User: The target is a periplasmic heavy metal sensor from a Betaproteobacteria bacterium.

Target sequence: MNPIARHHLAAFIVASSTALGVVPAASAQEPRMGMGHHGGPMMQLRGLDLSDAQRDQVFKIFHEQAPAAHEQMKQVHSARQELMKLAAADRFDEARARQAADAQAKALSALALQRAQTMHRVREILTPEQRQRLDERMERGRPRS

Starting minibinder sequence: MDELFDRLAKLIEENWDDEEARKRALDTLQYILQMMGDIELSDEEFEEIKKEFEENRDDPYEAVKKAFKKYMKIIDKR

Backbone model:
Amino acid sequence: MNPIARHHLAAFIVASSTALGVVPAASAQEPRMGMGHHGGPMMQLRGLDLSDAQRDQVFKIFHEQAPAAHEQMKQVHSARQELMKLAAADRFDEARARQAADAQAKALSALALQRAQTMHRVREILTPEQRQRLDERMERGRPRS
Amino acid sequence: MDELFDRLAKLIEENWDDEEARKRALDTLQYILQMMGDIELSDEEFEEIKKEFEENRDDPYEAVKKAFKKYMKIIDKR
Repeated sequence: MNPIARHHLAAFIVASSTALGVVPAASAQEPRMGMGHHGGPMMQLRGLDLSDAQRDQVFKIFHEQAPAAHEQMKQVHSARQELMKLAAADRFDEARARQAADAQAKALSALALQRAQTMHRVREILTPEQRQRLDERMERGRPRS
Repeated sequence: MDELFDRLAKLIEENWDDEEARKRALDTLQYILQMMGDIELSDEEFEEIKKEFEENRDDPYEAVKKAFKKYMKIIDKR
């Protein structure tokens, strides 16, 4: 019986769908895959030999985007606090809870979009050869070790 | 990657007395760290990281280095 062999794709499950930072219960063991090299697309840039000018441009992109990202994280936090408050109340105000849940979802969606746009802008700075190497690393799902 | 943190430390050093600019630089730090780990840092987690700047006010480069070290510890616990 080989249930684990059919699911080892393990490098794939480390990488990505855990944008919330939580790994599914199937990986309850100590994370051994790429600790220290763990990360999203930003960590995959390390092997691409970026020039000083490219690194300046990447920093500039993050610096330009950071206020918007911070604002969205504030909205996520605020919505979570409101939902916790409503859940603890003597009477459940469904209308306010629905509004808070919708606000949280909107903020998380905006964050996901912003991160994709940030990575897209970073990719525009790369040479075609660097982009191909980046794509190979991300598509294969194996973090560089 | 070390070069991104050097640029961040220089920005903080140049704007240390400007509270608004310092907050913006810390937002940049947070975004970089979250993109590196593909995660969302909780308010508590990022406060721990920000503490390194408060404790190392005289040396923004050391503060950023220690902040990254604290970030790595947080990630290792997850």

Reply: All structures and binding outcomes here are computed predictions, not assay results.

User: Assuming the L4F + D38E mutant were built, would it bind better than the starting design, our baseline?

Reply: Probably not; it is predicted to fall far short. In the binder's first helix, Phe4 keeps leucine's contacts with target Val58 and Phe59 and adds Arg55. Binder loop residue 38 moves from target Gly40 to Pro41. The pose shifts, separating binder Met35 from target Phe62 and breaking the backbone hydrogen bond from binder Ile39 to target Arg115. Those losses may explain the drop, though either replacement could be responsible.

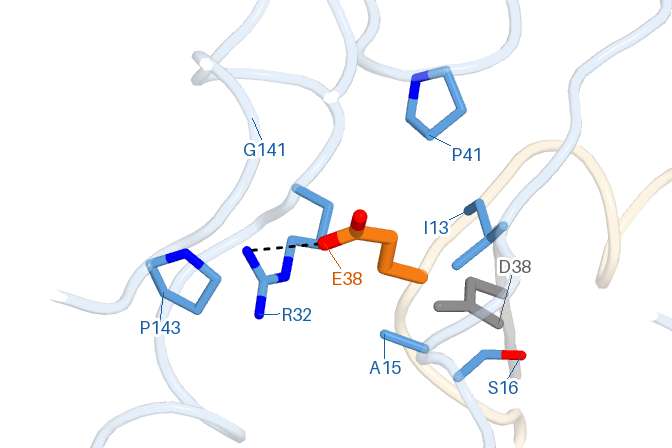
D38E near target Pro41, with the old side chain gray, the new one orange and target residues blue. Here and below, any dashes link polar atoms that lie close in one sampled model; the discussion ignores those that don't recur across predictions.

User: Would Y31E likely compromise the binder's hold?

Reply: Yes, the predicted hold weakens. Tyr31, in the binder's second helix, nestles among target Phe62, Gln65, Ala66 and Ala69 and hydrogen-bonds to Thr118. Glutamate retains only Ala66, and the binder sits differently. A charged side chain probably cannot stand in for a ring that covers nonpolar surface while presenting a hydroxyl.

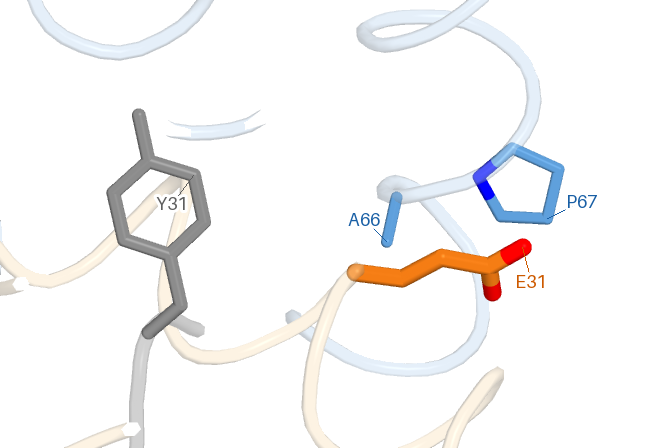
Y31E with target Ala66 and Pro67, the old binder overlaid on the new pose.

User: In the model, does G37T + D76L tighten or loosen the complex?

Reply: It loosens the modelled complex. Binder Gly37, ending the second helix, grazes target Gly39 and Gly40; threonine grazes only Gly40. In the binder's fourth helix, residue 76 loses a faint contact with target Met35. The bond from binder Ile39 to target Arg115 disappears again, perhaps because branched threonine disfavors a turn that glycine allows.

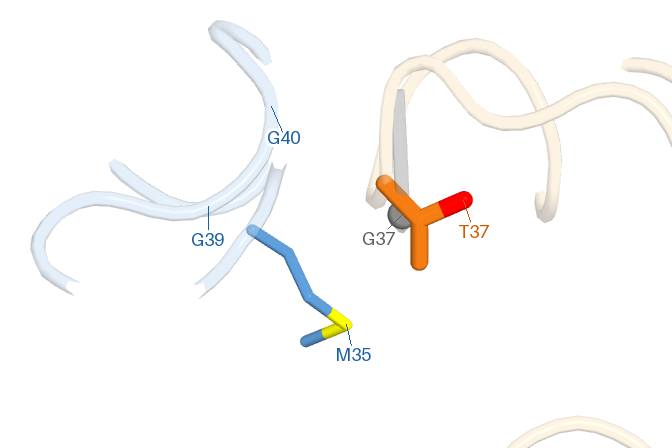
G37T with target Met35, Gly39 and Gly40.

User: What consequence does R24E + Q34E have for binding?

Reply: Predicted binding becomes much weaker. Binder Arg24 hydrogen-bonds to target His63 and rests against Pro67, while binder Gln34 skims target Met73 and Arg115. As glutamates, neither second-helix residue keeps a steady contact, and the pose changes. Glutamate lacks arginine's reach and hydrogen-bond donors, which plausibly contributes.

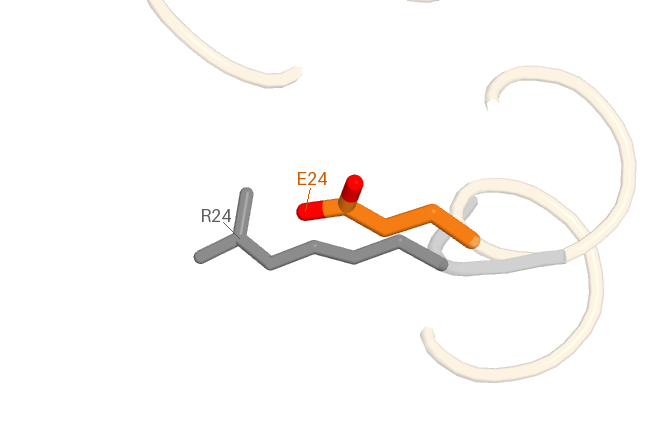
R24E, the old binder overlaid on the new pose, with no target residue near enough to draw.

User: Is the M1V + T28N mutant a better binder than the baseline?

Reply: No, it is predicted to be far poorer. In the baseline, the binder's terminal Met1 touches target Met42, and its second-helix Thr28 meets target Phe59 and hydrogen-bonds to His63. The mutant cannot be placed reliably, so its contacts offer no explanation.

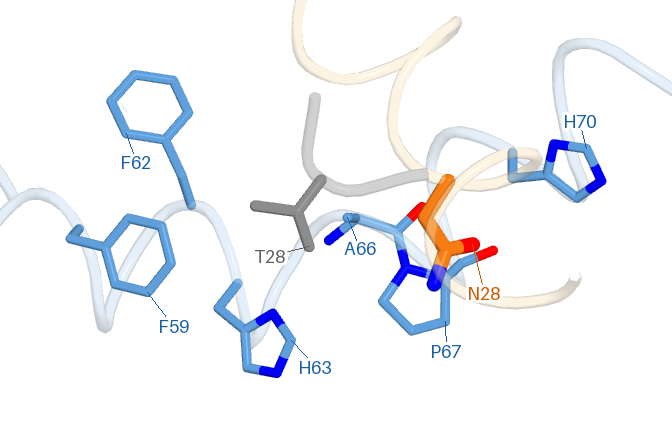
T28N overlaid on the earlier pose, with target Phe59, Phe62 and His63.

User: How does E3D + D43E stack up against the baseline?

Reply: It comes out ahead in predicted binding and becomes the baseline. In the binder's first helix, Asp3 forms a salt bridge with target Arg55, which glutamate only touches. In its third helix, the longer Glu43 stays against target His77 but hydrogen-bonds to Gln81 instead. The backbone of binder Leu41 now bonds to target His77, and binder Tyr31 reaches target Arg115. Both replacements preserve charge, so better placement of the acids probably helps, though their shares are unknown.

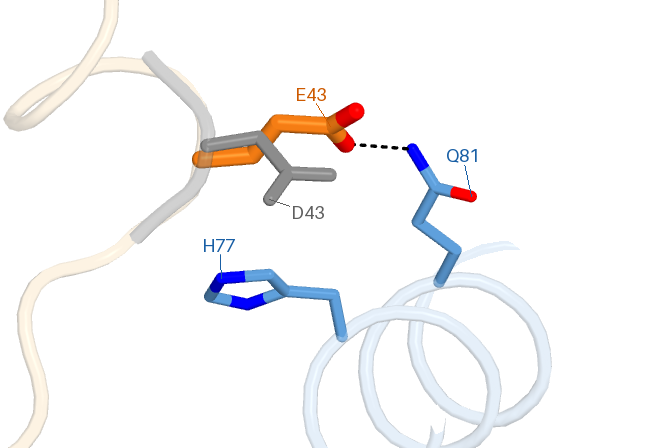
D43E with target His77 and Gln81, the old binder overlaid on the new pose.

User: If Q30H + D38N were built, would it beat that baseline?

Reply: Probably not; predicted binding falls well short. His30, in the binder's second helix, makes fuller contact with target Met73 than glutamine does, but binder Asn38 loses aspartate's slight touch on target Arg115. Binder Glu40 also leaves target Met73, and binder Leu41 loses its bond to target His77, suggesting a displaced loop.

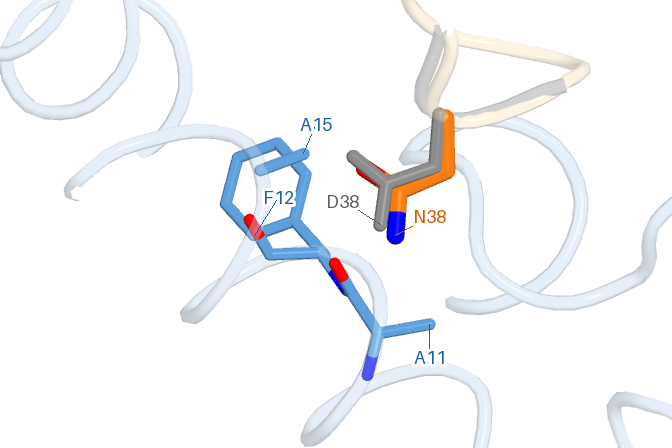
D38N with target Ala11, Phe12 and Ala15, the old binder overlaid on the new pose.

User: Is Q34M likely to compromise the hold on the target?

Reply: Yes, a weaker hold is expected. Binder Gln34 touches target Met73, and methionine adds Leu111 and Arg115. However, the pose shifts and binder Tyr31 loses target Arg115. Methionine may compete for that space, so more contacts at one position need not improve the whole interface.

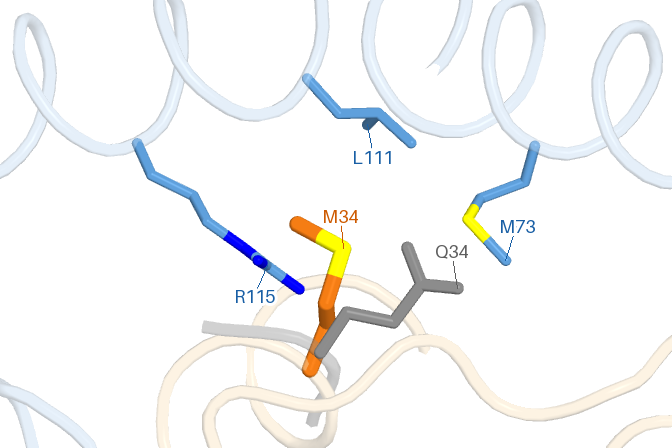
Q34M with target Met73, Leu111 and Arg115.

User: Does T28M + I75E tighten or loosen the modelled complex?

Reply: The model has it loosening. Binder Met28 keeps target Phe59 and His63 and adds Phe62, but lacks threonine's hydrogen bond to His63. In the binder's fourth helix, Glu75 reaches target Arg46, where isoleucine has no steady partner. The binder docks differently, possibly because position 28 has little room for a longer side chain.

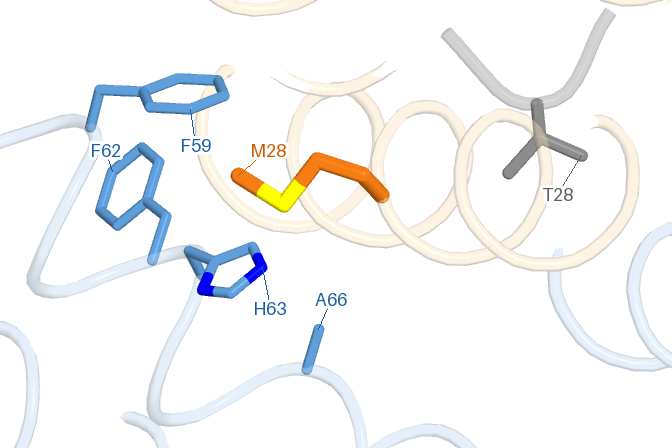
T28M with target Phe59, Phe62 and His63, the old binder overlaid on the new pose.

User: What does I32F + D38A do to binding?

Reply: Predicted binding is about unchanged, so the baseline stays. Residue 32, in the binder's second helix, meets target Phe62 with either hydrophobic side chain. Binder Ala38 gives up a marginal contact with target Arg115. The pose differs, but aspartate there appears dispensable, at least in this pairing.

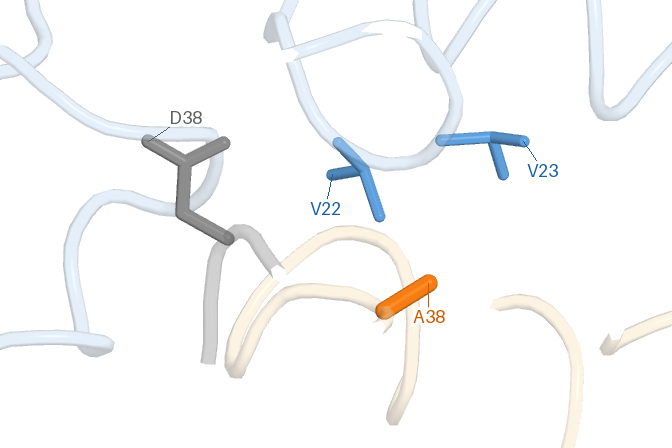
D38A with target Val22 and Val23, the old binder overlaid on the new pose.

User: Is the F46Y version a better binder than the baseline?

Reply: No, they are predicted to be on par, and it is not kept. Phe46, in the binder's third helix, has no steady target contact; tyrosine reaches target His70 and His77, hydrogen-bonding to His70. Other hydrogen bonds appear too, but binder Tyr31 loses target Arg115 and binder Gln34 loses target Met73. The gains and losses may cancel.

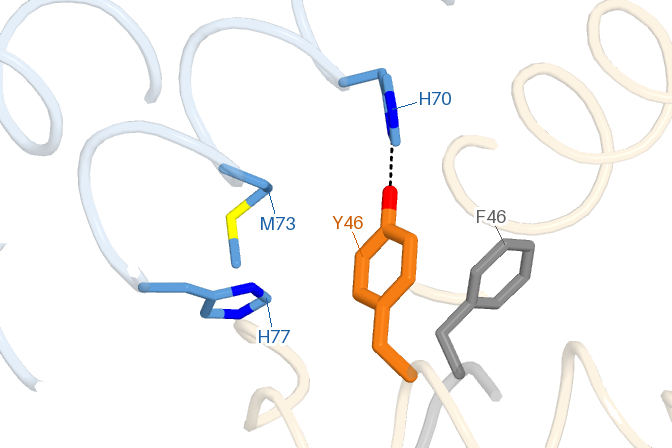
F46Y with target His70, Met73 and His77.

User: How does W16R compare with the baseline?

Reply: It is ahead in predicted binding and is carried forward. Neither tryptophan nor arginine at this binder loop position steadily touches the target, and binder Leu41 loses its bond to target His77. The contacts do not explain the gain.

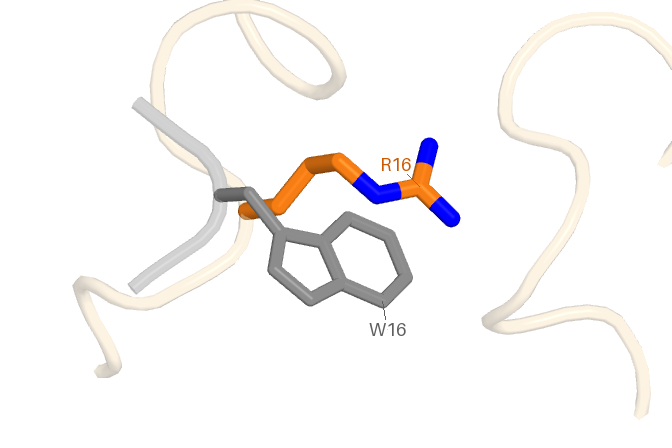
W16R, with no target residue near enough to draw.

User: Assuming L8S + S42R were built, would it outdo the new baseline?

Reply: Probably not; they are predicted to be even, so the baseline stands. In the binder's first helix, small, polar Ser8 loses leucine's contact with target Phe59. Binder loop residue 42 loses its light touch on target His77, and the pose changes. Why these losses cost so little is unclear.

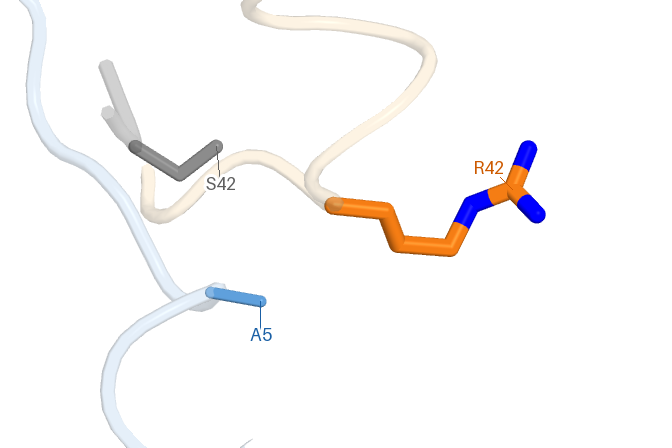
S42R with target Ala5, the old binder overlaid on the new pose.

User: Would L41F be expected to compromise the binder's hold?

Reply: Yes, the computed hold weakens. Binder Leu41 only brushes target Met73 and His77, and phenylalanine makes no lasting contact, in a different pose. The bulkier ring may alter how this loop sits.

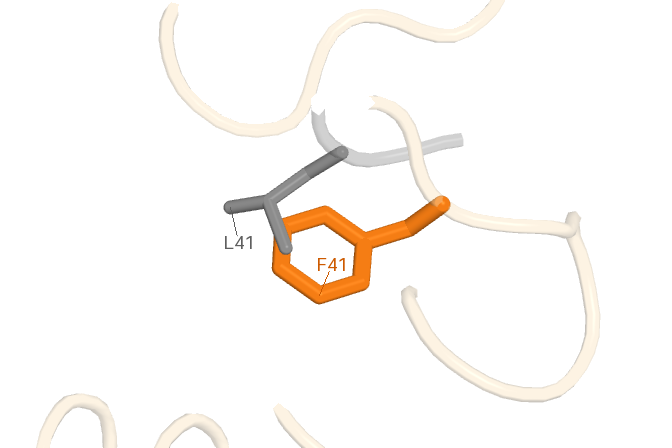
L41F, the old binder overlaid on the new pose, with no target residue near enough to draw.

User: In the model, does E43W tighten or loosen the complex?

Reply: Neither; modelled binding is about the same, and glutamate stays. Binder Trp43 keeps target His77 and trades the hydrogen bond to Gln81 for contacts with His70 and Lys74. The broad ring may make up for the lost polar interaction.

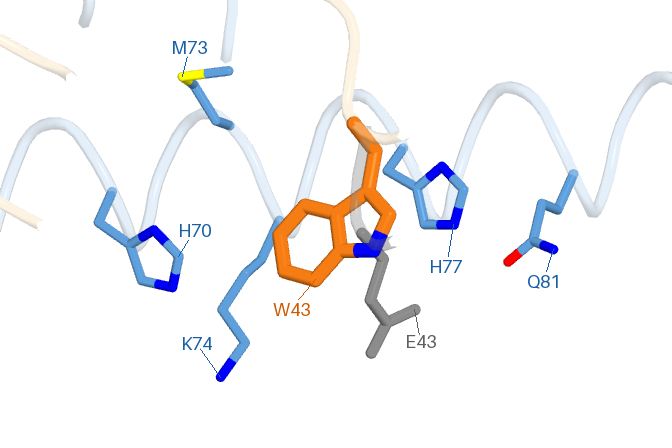
E43W with target His70, Lys74, His77 and Gln81.

User: What consequence does F46Y + F68Y have for binding?

Reply: Predicted binding becomes stronger, making this the baseline. Neither binder phenylalanine has a steady target contact, whereas Tyr46 lies against target His77 and fourth-helix Tyr68 grazes target Arg46. The backbones of binder Leu41 and Glu43 gain hydrogen bonds to target His77, plausibly securing that end. F46Y alone is neutral on an earlier baseline, so the gain could reflect F68Y, the pairing or the changed background.

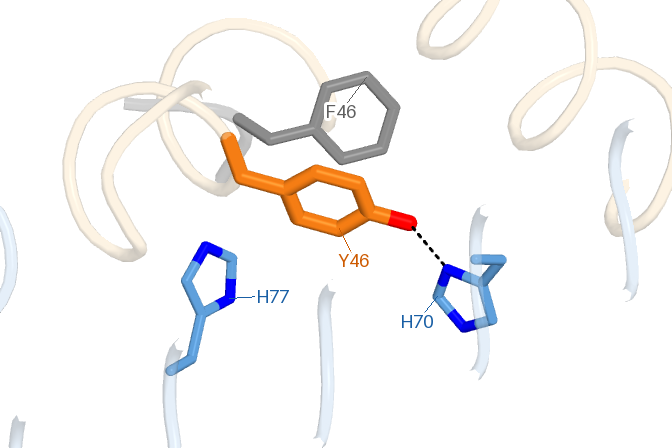
F46Y with target His70 and His77, the old binder overlaid on the new pose.

User: Does Q34V + E43D make a better binder than this baseline?

Reply: No, it is predicted to be much poorer. Binder Val34 still touches target Met73, and binder Asp43 hydrogen-bonds to target His77, replacing glutamate's backbone bond. But binder Glu40 loses target Met73 and Leu108, and binder Tyr31 loses target Arg115. The shorter side chains may reseat the binder, at a cost that new contacts from its Gln30 do not repay.

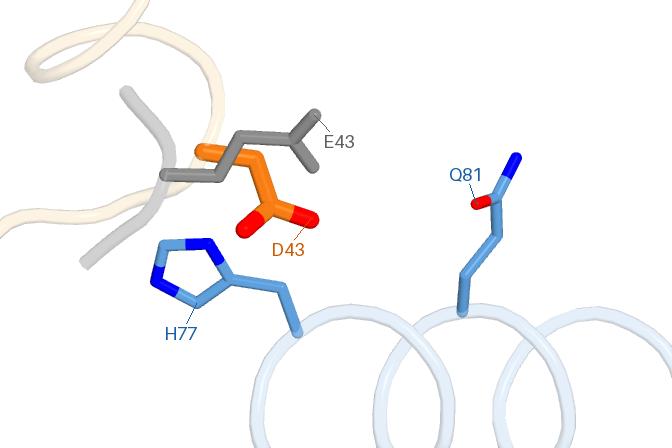
E43D with target His77 and Gln81.

User: How does D38G + E48D stack up against the baseline?

Reply: It falls behind in predicted binding. Binder residue 38 stays in faint contact with target Gly40 and Arg115, and residue 48, in the binder's third helix, has no steady partner either way. Yet target Arg115 loses binder Tyr31 and Ile39, and target His77 loses binder Tyr46. Glycine may make the loop too flexible, though its effect is not isolated.

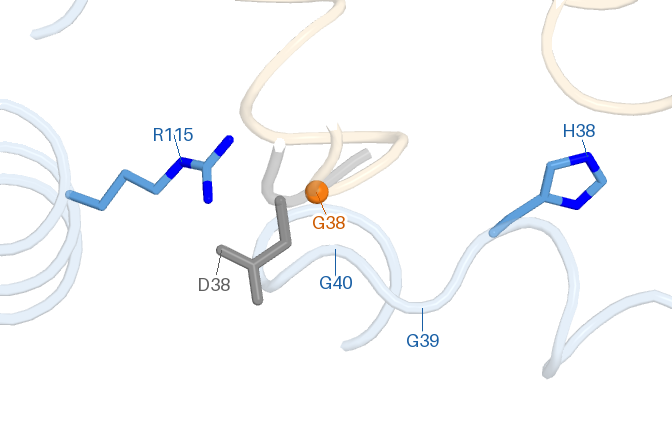
D38G with target His38, Gly39, Gly40 and Arg115.

User: Which design is best overall?

Reply: The one carrying E3D + W16R + D43E + F46Y + F68Y, which has a confidently modelled interface and is predicted to bind far better than the start.

Its sequence: MDDLFDRLAKLIEENRDDEEARKRALDTLQYILQMMGDIELSEEEYEEIKKEFEENRDDPYEAVKKAYKKYMKIIDKR

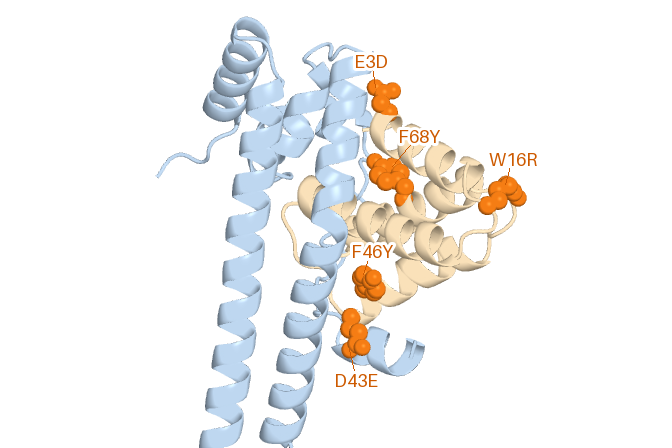
The final complex, with the target pale blue, the binder pale orange and side chains that differ from the start as orange spheres.

User: What does this target want from a binder?

Reply: The predictions favor a hydrophobic center with polar contacts around it. Binder Tyr31 has the clearest support, with its ring against target Phe62 and a hydrogen bond to Thr118. Nonpolar binder residues Leu4, Ile32, Met35 and Met36 cover target Val58, Phe59, Phe62, Met42 and Met43.

Around that center, binder Asp3 and Arg7 pair with the opposite charges of target Arg55 and Asp56. Binder Arg24 and Thr28 hydrogen-bond to target His63, and binder Asp27 to target His70. Target Arg115 takes the binder's Ile39 backbone and acidic Glu40, while target His77 takes the binder's Leu41 and Glu43 backbones and Tyr46 ring. Arginine is also favored at binder position 16, for no evident structural reason.

In the binder, the predictions argue against glutamate at 31, methionine at 34 and phenylalanine at 41. Paired replacements also suggest caution at 24, at 28 and around the loop after the second helix, whereas 43 tolerates tryptophan. They favor judging each new contact by what it displaces elsewhere.